# Mutations in a nanobody directed at a Gcp-like domain

The target was a Gcp-like domain-containing protein from the Parcubacteria group, and the sequence used may represent a single domain of it.

Target sequence: MYLVIDVTTENPQLILYQSKKMIATYSWSGISDLSEKLLVEIDKFLAVNKIKLADVKKFRAKTNPRFMMTSNIVKTTVSILKWANG

The binder was a 126-residue nanobody (VHH).

Starting nanobody sequence: DVQLVESGGGLVQAGGSLRLSCAASGFTLRNDYMYWGRQAPGKGREWVSGIISVFGHTAYASSVKGRFTISRDNAKNTLYLQMNNLKPEDTALYYCVKADLDIGGNPDEVNDNDYWGQGTQVTVSS

Computed backbone of the complex, before any changes:
Amino acid sequence: MYLVIDVTTENPQLILYQSKKMIATYSWSGISDLSEKLLVEIDKFLAVNKIKLADVKKFRAKTNPRFMMTSNIVKTTVSILKWANG
Amino acid sequence: DVQLVESGGGLVQAGGSLRLSCAASGFTLRNDYMYWGRQAPGKGREWVSGIISVFGHTAYASSVKGRFTISRDNAKNTLYLQMNNLKPEDTALYYCVKADLDIGGNPDEVNDNDYWGQGTQVTVSS
Repeated sequence: MYLVIDVTTENPQLILYQSKKMIATYSWSGISDLSEKLLVEIDKFLAVNKIKLADVKKFRAKTNPRFMMTSNIVKTTVSILKWANG
Repeated sequence: DVQLVESGGGLVQAGGSLRLSCAASGFTLRNDYMYWGRQAPGKGREWVSGIISVFGHTAYASSVKGRFTISRDNAKNTLYLQMNNLKPEDTALYYCVKADLDIGGNPDEVNDNDYWGQGTQVTVSS
């Protein structure tokens, strides 16, 4: 199980992959409150798909250098999630 | 405004226990990565333990693993540190910290630019 957190646009997107196949996706509008929402939205997305955080073996951030604060938030969040499962 | 108020420190003999509390306001603790840092006399700040509040996942510095337990009560917006089998080397000013996800950094290291409380003193006598 592999989670991508894509913040390349102003519509953040969560994508789950199993064996290179996309099995679920979720997006929402707005990046202004991302630091307050991201961990909770990840929790909700995993719960709806009946996946525990421990089942996610890899995490990837897809970022846009033009959105530096958004990129930092996602990279830091990925670092925390990798560390929690490491 | 983010506010973090630590309490529960004090003087305790080696082998004793203390429970630290951190009342958080100005943000929802459930949404965040929270940690305890400490600073012993004449030393730099040291990361002690962290928790991802929404998931309940915890981690500990090797020096405290098995003796300290981090926890939180999301409904009370409060972070805790249960400290058992205290040693003189645990003597320090203990800080409750809210990670600032905007500035990045490693989760198992302190970042001086995170949001820090005023601290509560723990003194362990031999």

The site lay on target helices and combined hydrophobic residues, including L39, I73, I80, L81 and W83, with polar ones such as E36, D43 and T76. All structures and changes in binding described here were computed, and none was checked by measurement.

Residues are numbered sequentially along each chain, without an antibody numbering scheme. Every mutation was in the nanobody, and each design was compared with the working design, the best obtained up to that point.

## 1. H57V

H57, in CDR2, rested against target A84. Replacing it with valine left the modelled interface about as good as before, and the starting sequence remained the working design. V57 still met A84, suggesting that this contact did not require the imidazole ring. Elsewhere, nanobody L101 gained contact with target I73 but lost its backbone hydrogen bond to T76.

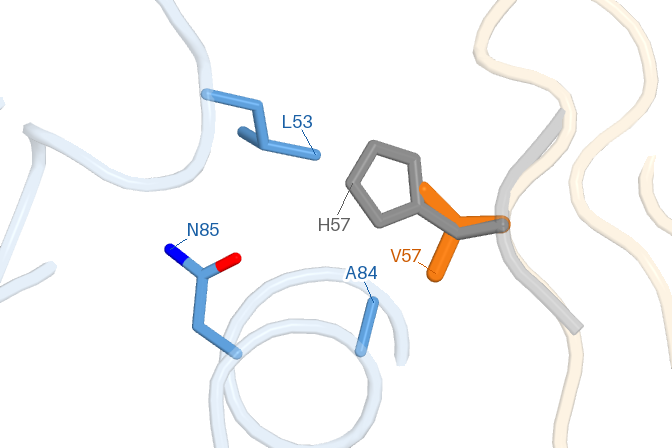
H57V beside target L53, A84 and N85, with the old side chain in gray, the new one in orange and target residues in blue. Throughout, dashed lines are the polar contacts of just the one model drawn; only those that persist from model to model count as bonds in the text.

## 2. I52T and L101G

I52, in CDR2, lay against target L39 and I80, while L101, in CDR3, hydrogen-bonded to target T76 through its backbone. The double mutant was predicted to bind far worse and was discarded. It could not be placed reliably on the target. Both mutations removed hydrophobic bulk, a plausible cause, but their effects could not be separated.

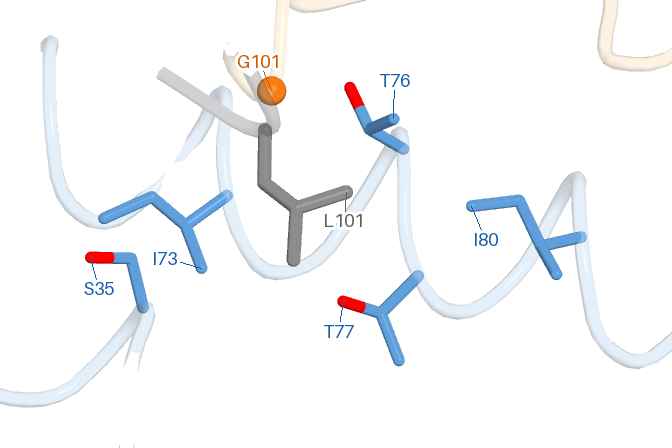
L101G, overlaid on the earlier design's pose, with target S35, I73, T76, T77 and I80.

## 3. D108Y

D108, in CDR3, touched target W83. With tyrosine in its place, the predicted effect was negative, and the mutation was not kept. The binding geometry was too uncertain to assign new contacts or a cause.

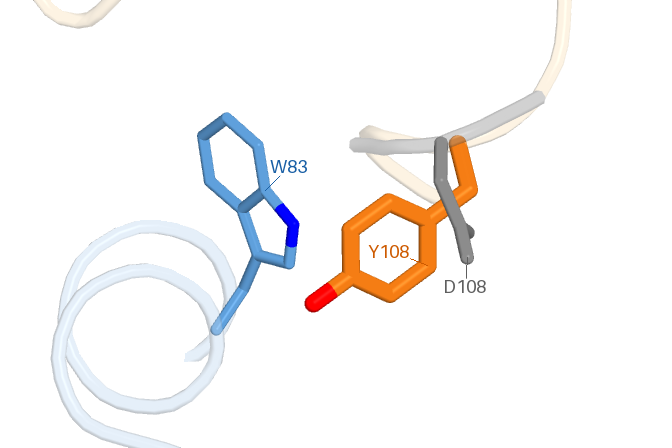
D108Y next to target W83.

## 4. D32F

The CDR1 residue D32 only grazed target L39. On its mutation to phenylalanine, the modelled interface improved, and this became the working design. F32 lay against target E36, and nanobody L101 gained contacts with target S35 and I73. The exchange probably helped by removing a negative charge near the acidic E36 and supplying a broad surface to cover that side chain.

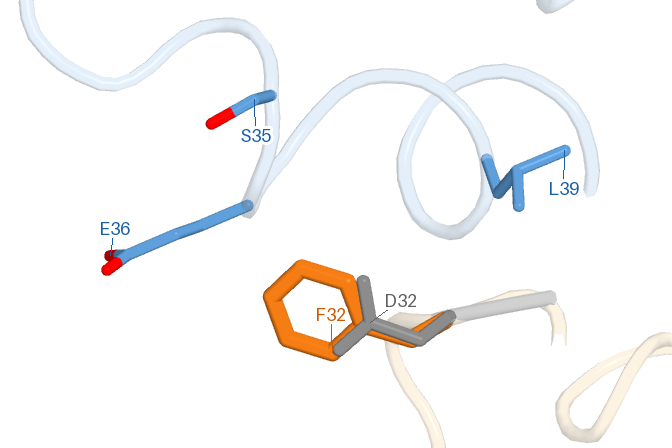
D32F with target S35, E36 and L39.

## 5. D102K

D102, in CDR3, contacted target M69 and I73 and formed a backbone hydrogen bond to N72. The lysine variant was predicted to bind better, so D102K joined D32F in the working design. K102 kept the same partners, and the contacts alone did not explain the gain. Its longer aliphatic stem may have suited M69 and I73, or its positive charge may have complemented the acidic residues of the site.

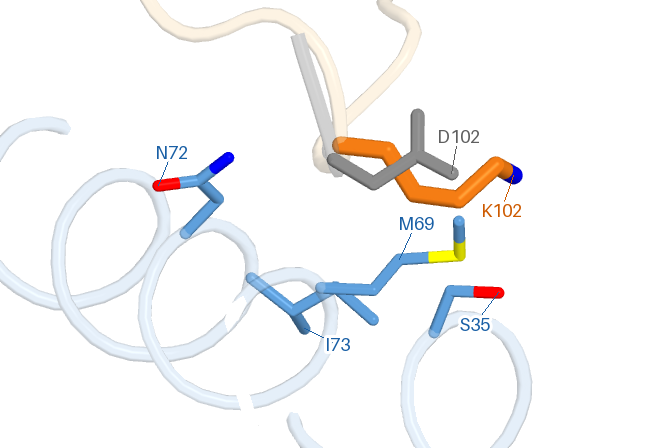
D102K with target S35, M69, N72 and I73.

## 6. G105R

G105, in CDR3, made marginal contact with target S79. Arginine here produced no appreciable change in the modelled interaction and was not adopted. R105 reached target T76, and the backbone of nanobody I103 gained a hydrogen bond to the same residue. The position apparently had room for a large side chain, although the added contacts brought no net benefit.

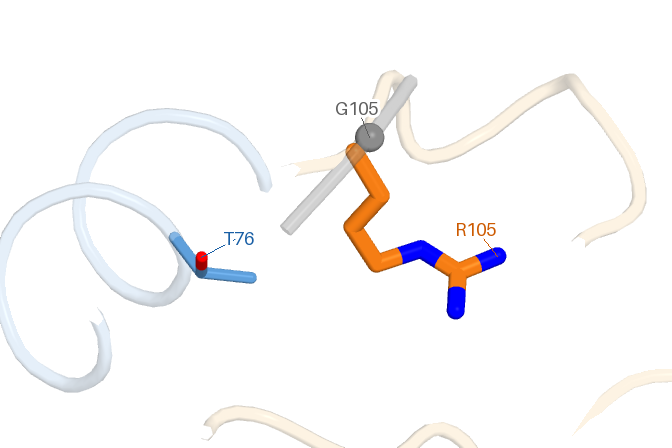
G105R near target T76.

## 7. H57V and D100N

In the working design, H57 now touched target L53 as well as A84, whereas D100, in CDR3, had no persistent partner. The predicted effect of the pair was neutral, and neither mutation was retained. V57 contacted only A84, and N100 stayed clear of the target, which may explain why losing the charge was tolerated.

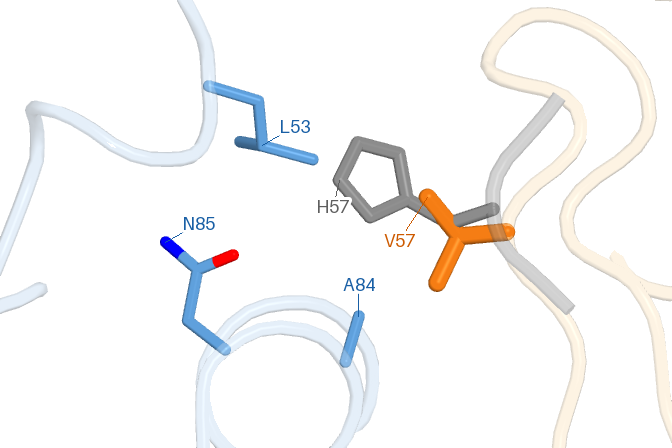
H57V, from the double mutant, with target L53, A84 and N85.

## 8. H57V

The histidine spanning target L53 and A84 was next changed to valine without D100N. Predicted binding was again about the same, and the working design stood. The shorter side chain kept A84 and gave up L53, implying that the latter contact contributed little.

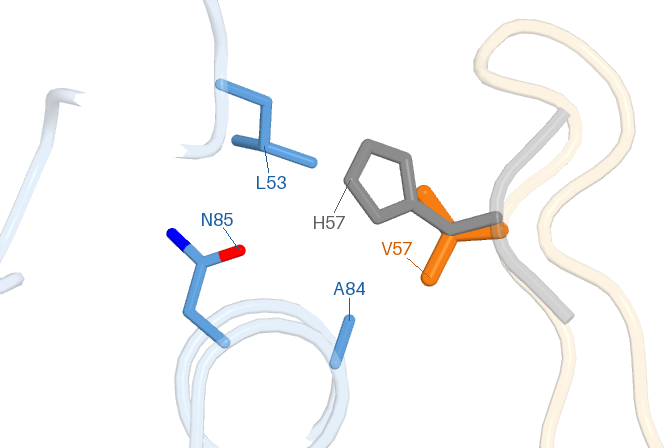
H57V alone, with target L53, A84 and N85.

## 9. S53V

Nanobody S53, in CDR2, had no lasting contact with the target. When it became valine, the modelled interaction got stronger, and S53V was added to the working design. V53 did not engage the target either, and nanobody H57 lost its contact with target L53, so the contacts offered no explanation. A β-branched residue may have steadied the loop carrying the interface residues I52, V54 and F55.

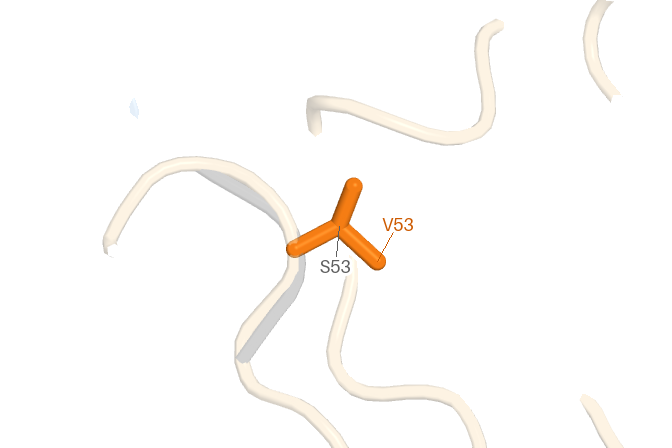
Nanobody mutation S53V, with no target residue close enough to be drawn.

## 10. D108Y

D108, still against target W83, was changed to tyrosine in the design carrying D32F, S53V and D102K. The modelled interface deteriorated, and the aspartate stayed. Y108 did contact W83, but nanobody L101 lost target S35, and the backbone of nanobody G104 lost its hydrogen bond to target T76. In this setting, fitting the ring may have shifted CDR3 without enough compensation.

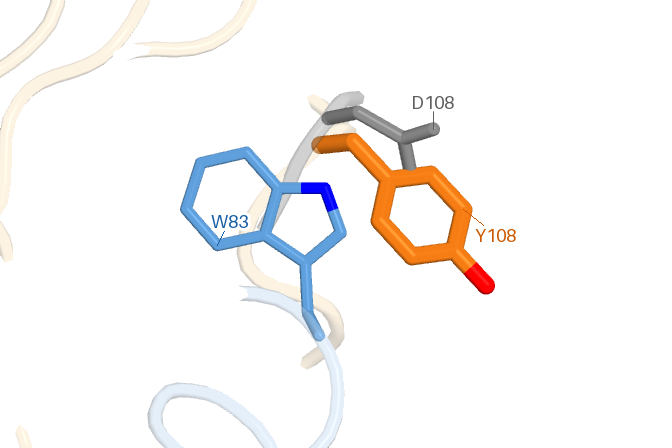
D108Y alongside target W83.

## 11. F55R

F55, in CDR2, sat among target I42, D43, L53 and L81. The arginine variant was predicted to bind much worse and was set aside. R55 formed a salt bridge with D43 and still touched L53, but no longer met I42 or L81. Nanobody R30 lost its own salt bridge to D43, and nanobody I52 lost target L39. The mutation thus appeared to sacrifice hydrophobic burial merely to exchange one ion pair for another.

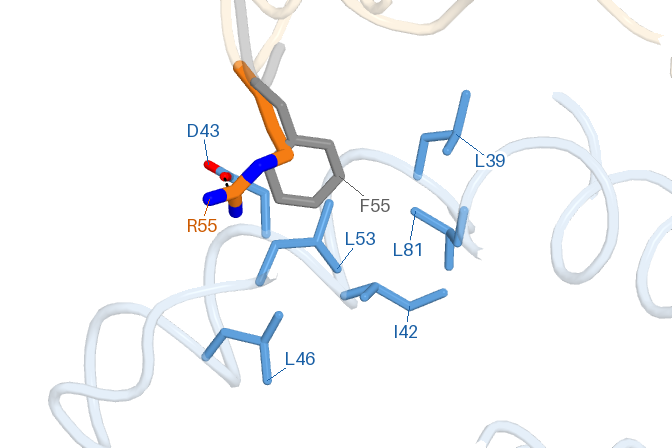
F55R among target L39, I42, D43, L46, L53 and L81.

## 12. I52F and D108N

I52 contacted target L39 and I80, and D108 contacted target W83. Together, the mutations made the modelled interaction far weaker, and both were dropped. F52 additionally reached target L81, but N108 only brushed W83, and nanobody N31 lost its hydrogen bond to the backbone of target E36. Crowding by the ring and loosened contact with W83 were both possible causes.

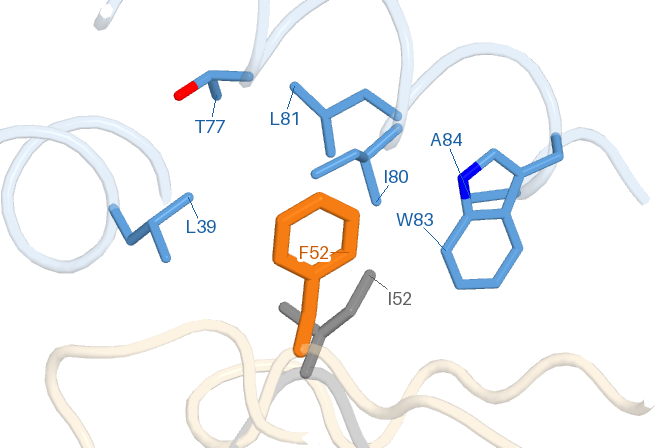
I52F with target L39, T77, I80, L81, W83 and A84.

## 13. H57V and D108Y

H57 touched target A84, and D108 touched the neighbouring W83. With both mutated, the modelled interface improved, and the pair entered the working design. V57 contacted W83 as well as A84, while Y108 lay against W83 and hydrogen-bonded to it. Nanobody I52 gained target L81 and P107 gained target S79, although L101 lost its backbone hydrogen bond to target T76.

In earlier designs, H57V had been neutral and D108Y unfavorable in the predictions. This design differed from design 10 only by H57V, suggesting that the smaller valine let W83 settle between the two mutated positions in a way that suited the tyrosine.

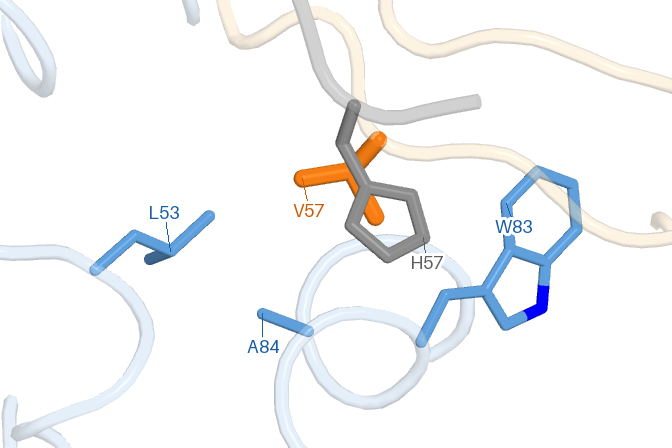
H57V, from the double mutant, with target L53, W83 and A84.

## 14. V57K

V57 lay against target W83 and A84. The predicted effect of lysine was strongly negative, and valine was retained. K57 touched target L53 and A84 but left W83, which also lost its contact with nanobody I52 and its hydrogen bond with Y108. A long, charged side chain probably disturbed the close fit around the tryptophan.

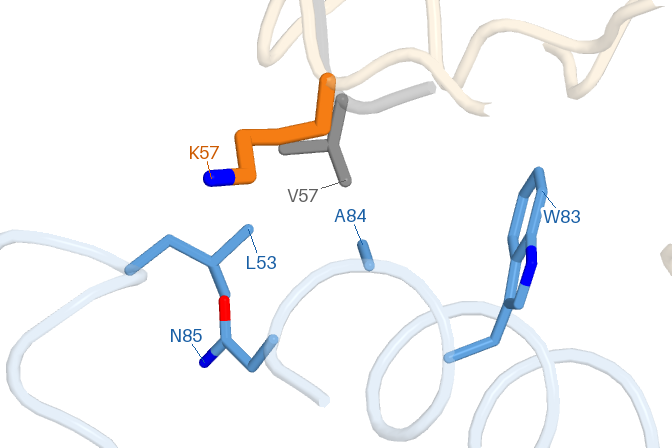
V57K with target L53, W83, A84 and N85.

## 15. I52Y and K102F

I52 now contacted target L39, I80, L81 and W83, while K102 met target M69 and I73 and hydrogen-bonded to N72 through its backbone. Introducing both aromatic residues gave a design predicted to bind far worse, which was not pursued. No dependable complex was obtained. Tyrosine may have been too large and polar for the enclosed position 52, but K102F could also have been responsible.

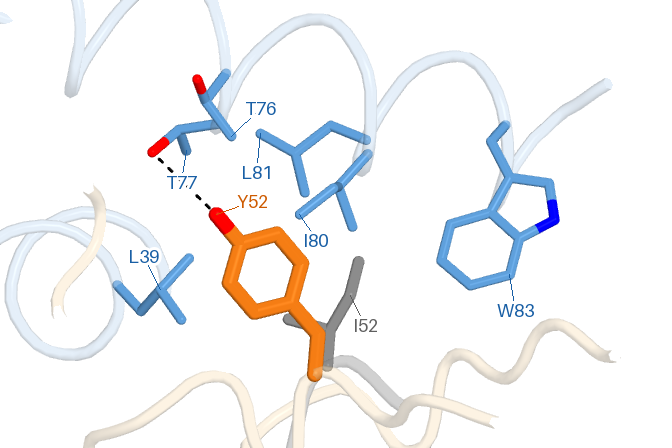
I52Y with target L39, T76, T77, I80, L81 and W83.

## 16. G50V

G50, in CDR2, was at the edge of contact with target W83. With valine there, the modelled interface deteriorated sharply, and glycine was kept. V50 touched W83, but nanobody Y33 and V57 both ceased to do so. The glycine had probably left space that the tryptophan needed to reach these residues.

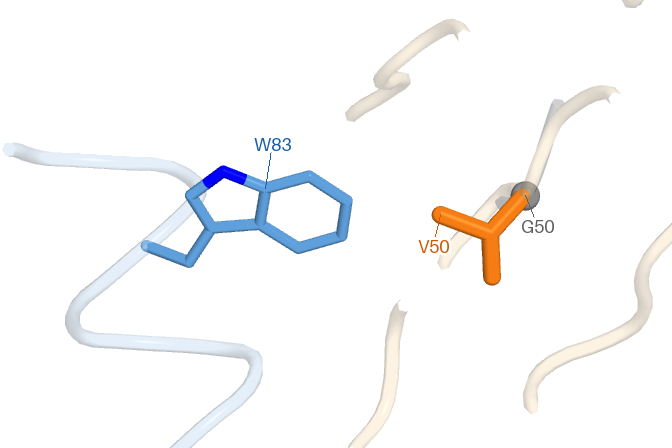
G50V beside target W83.

## 17. L101N

L101 rested on target I73 and T76. Asparagine made the modelled interaction much weaker and was not carried forward. N101 nevertheless formed hydrogen bonds with target S35, I73 and T76. Meanwhile, in CDR2, I52 lost target L81, F55 lost I42 and V57 lost W83. The new bonds may not have repaid the cost of burying a polar amide and loosening hydrophobic contacts elsewhere.

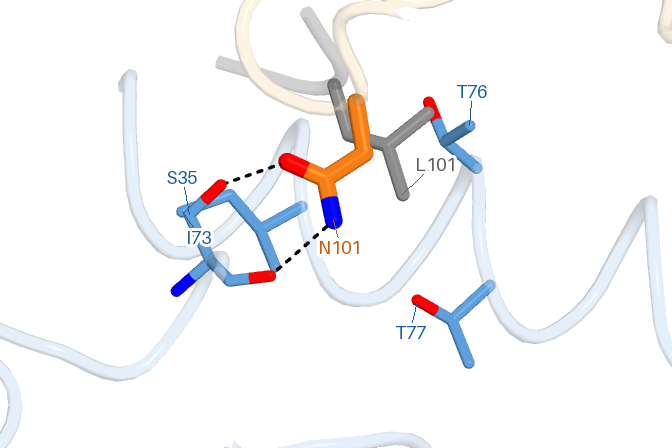
L101N with target S35, I73, T76 and T77.

## 18. G104A

G104, in CDR3, lightly touched target N72 and T76. The alanine variant was predicted to bind far worse, leaving the working design unchanged. A104 remained marginal to both residues. Nanobody P107 gained target W83, but the same CDR2 contacts were lost as in design 17. The loop may have required a backbone conformation accessible mainly to glycine.

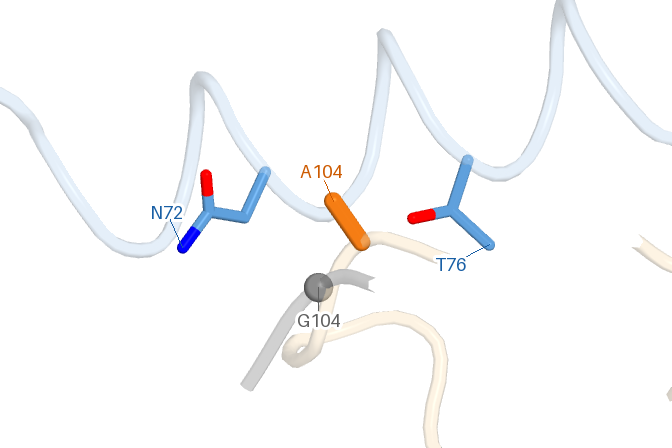
G104A with target N72 and T76.

## Final design and preferences of the target

The best design overall was design 13, carrying D32F, S53V, H57V, D102K and D108Y. It was predicted to bind far better than the starting nanobody, and its interface was modelled with confidence.

Final nanobody sequence: DVQLVESGGGLVQAGGSLRLSCAASGFTLRNFYMYWGRQAPGKGREWVSGIIVVFGVTAYASSVKGRFTISRDNAKNTLYLQMNNLKPEDTALYYCVKADLKIGGNPYEVNDNDYWGQGTQVTVSS

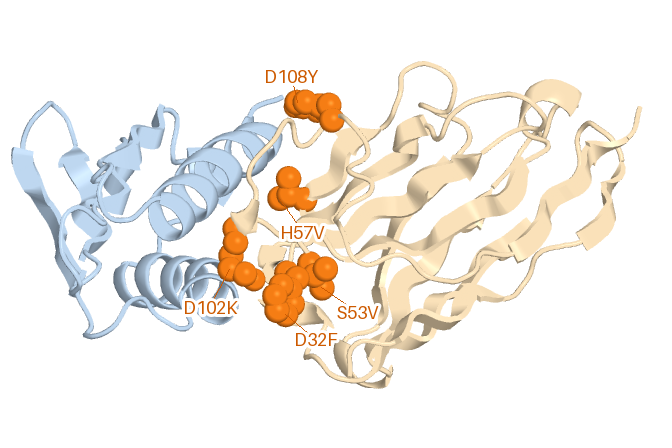
The final complex, with the target in pale blue, the nanobody in pale orange and side chains that differ from the start as orange spheres.

The predictions favored a closely fitted, largely hydrophobic interface. Target W83 was surrounded by nanobody Y33, W47, I52, V57, A59 and Y108, with glycine preferred at position 50. Tyrosine at 108 was favored only together with the compact valine at 57. Nanobody F55 covered target I42, L53 and L81, and I52 covered L39 and I80. Every design that replaced I52 fared far worse, although each carried a second mutation.

In CDR3, the predictions favored leucine at 101 against target I73 and T76, lysine over aspartate at 102, and glycine at 104. They also preferred phenylalanine over aspartate at 32, beside target E36, and valine at the non-contacting position 53. Nanobody R30 and N31 supplied polar links to target D43 and the E36 backbone.

The changes to avoid were long, charged side chains at 55 or 57, a polar amide at 101, and added bulk at 50 or 104. New salt bridges or hydrogen bonds did not improve predicted binding when they came at the expense of the hydrophobic fit.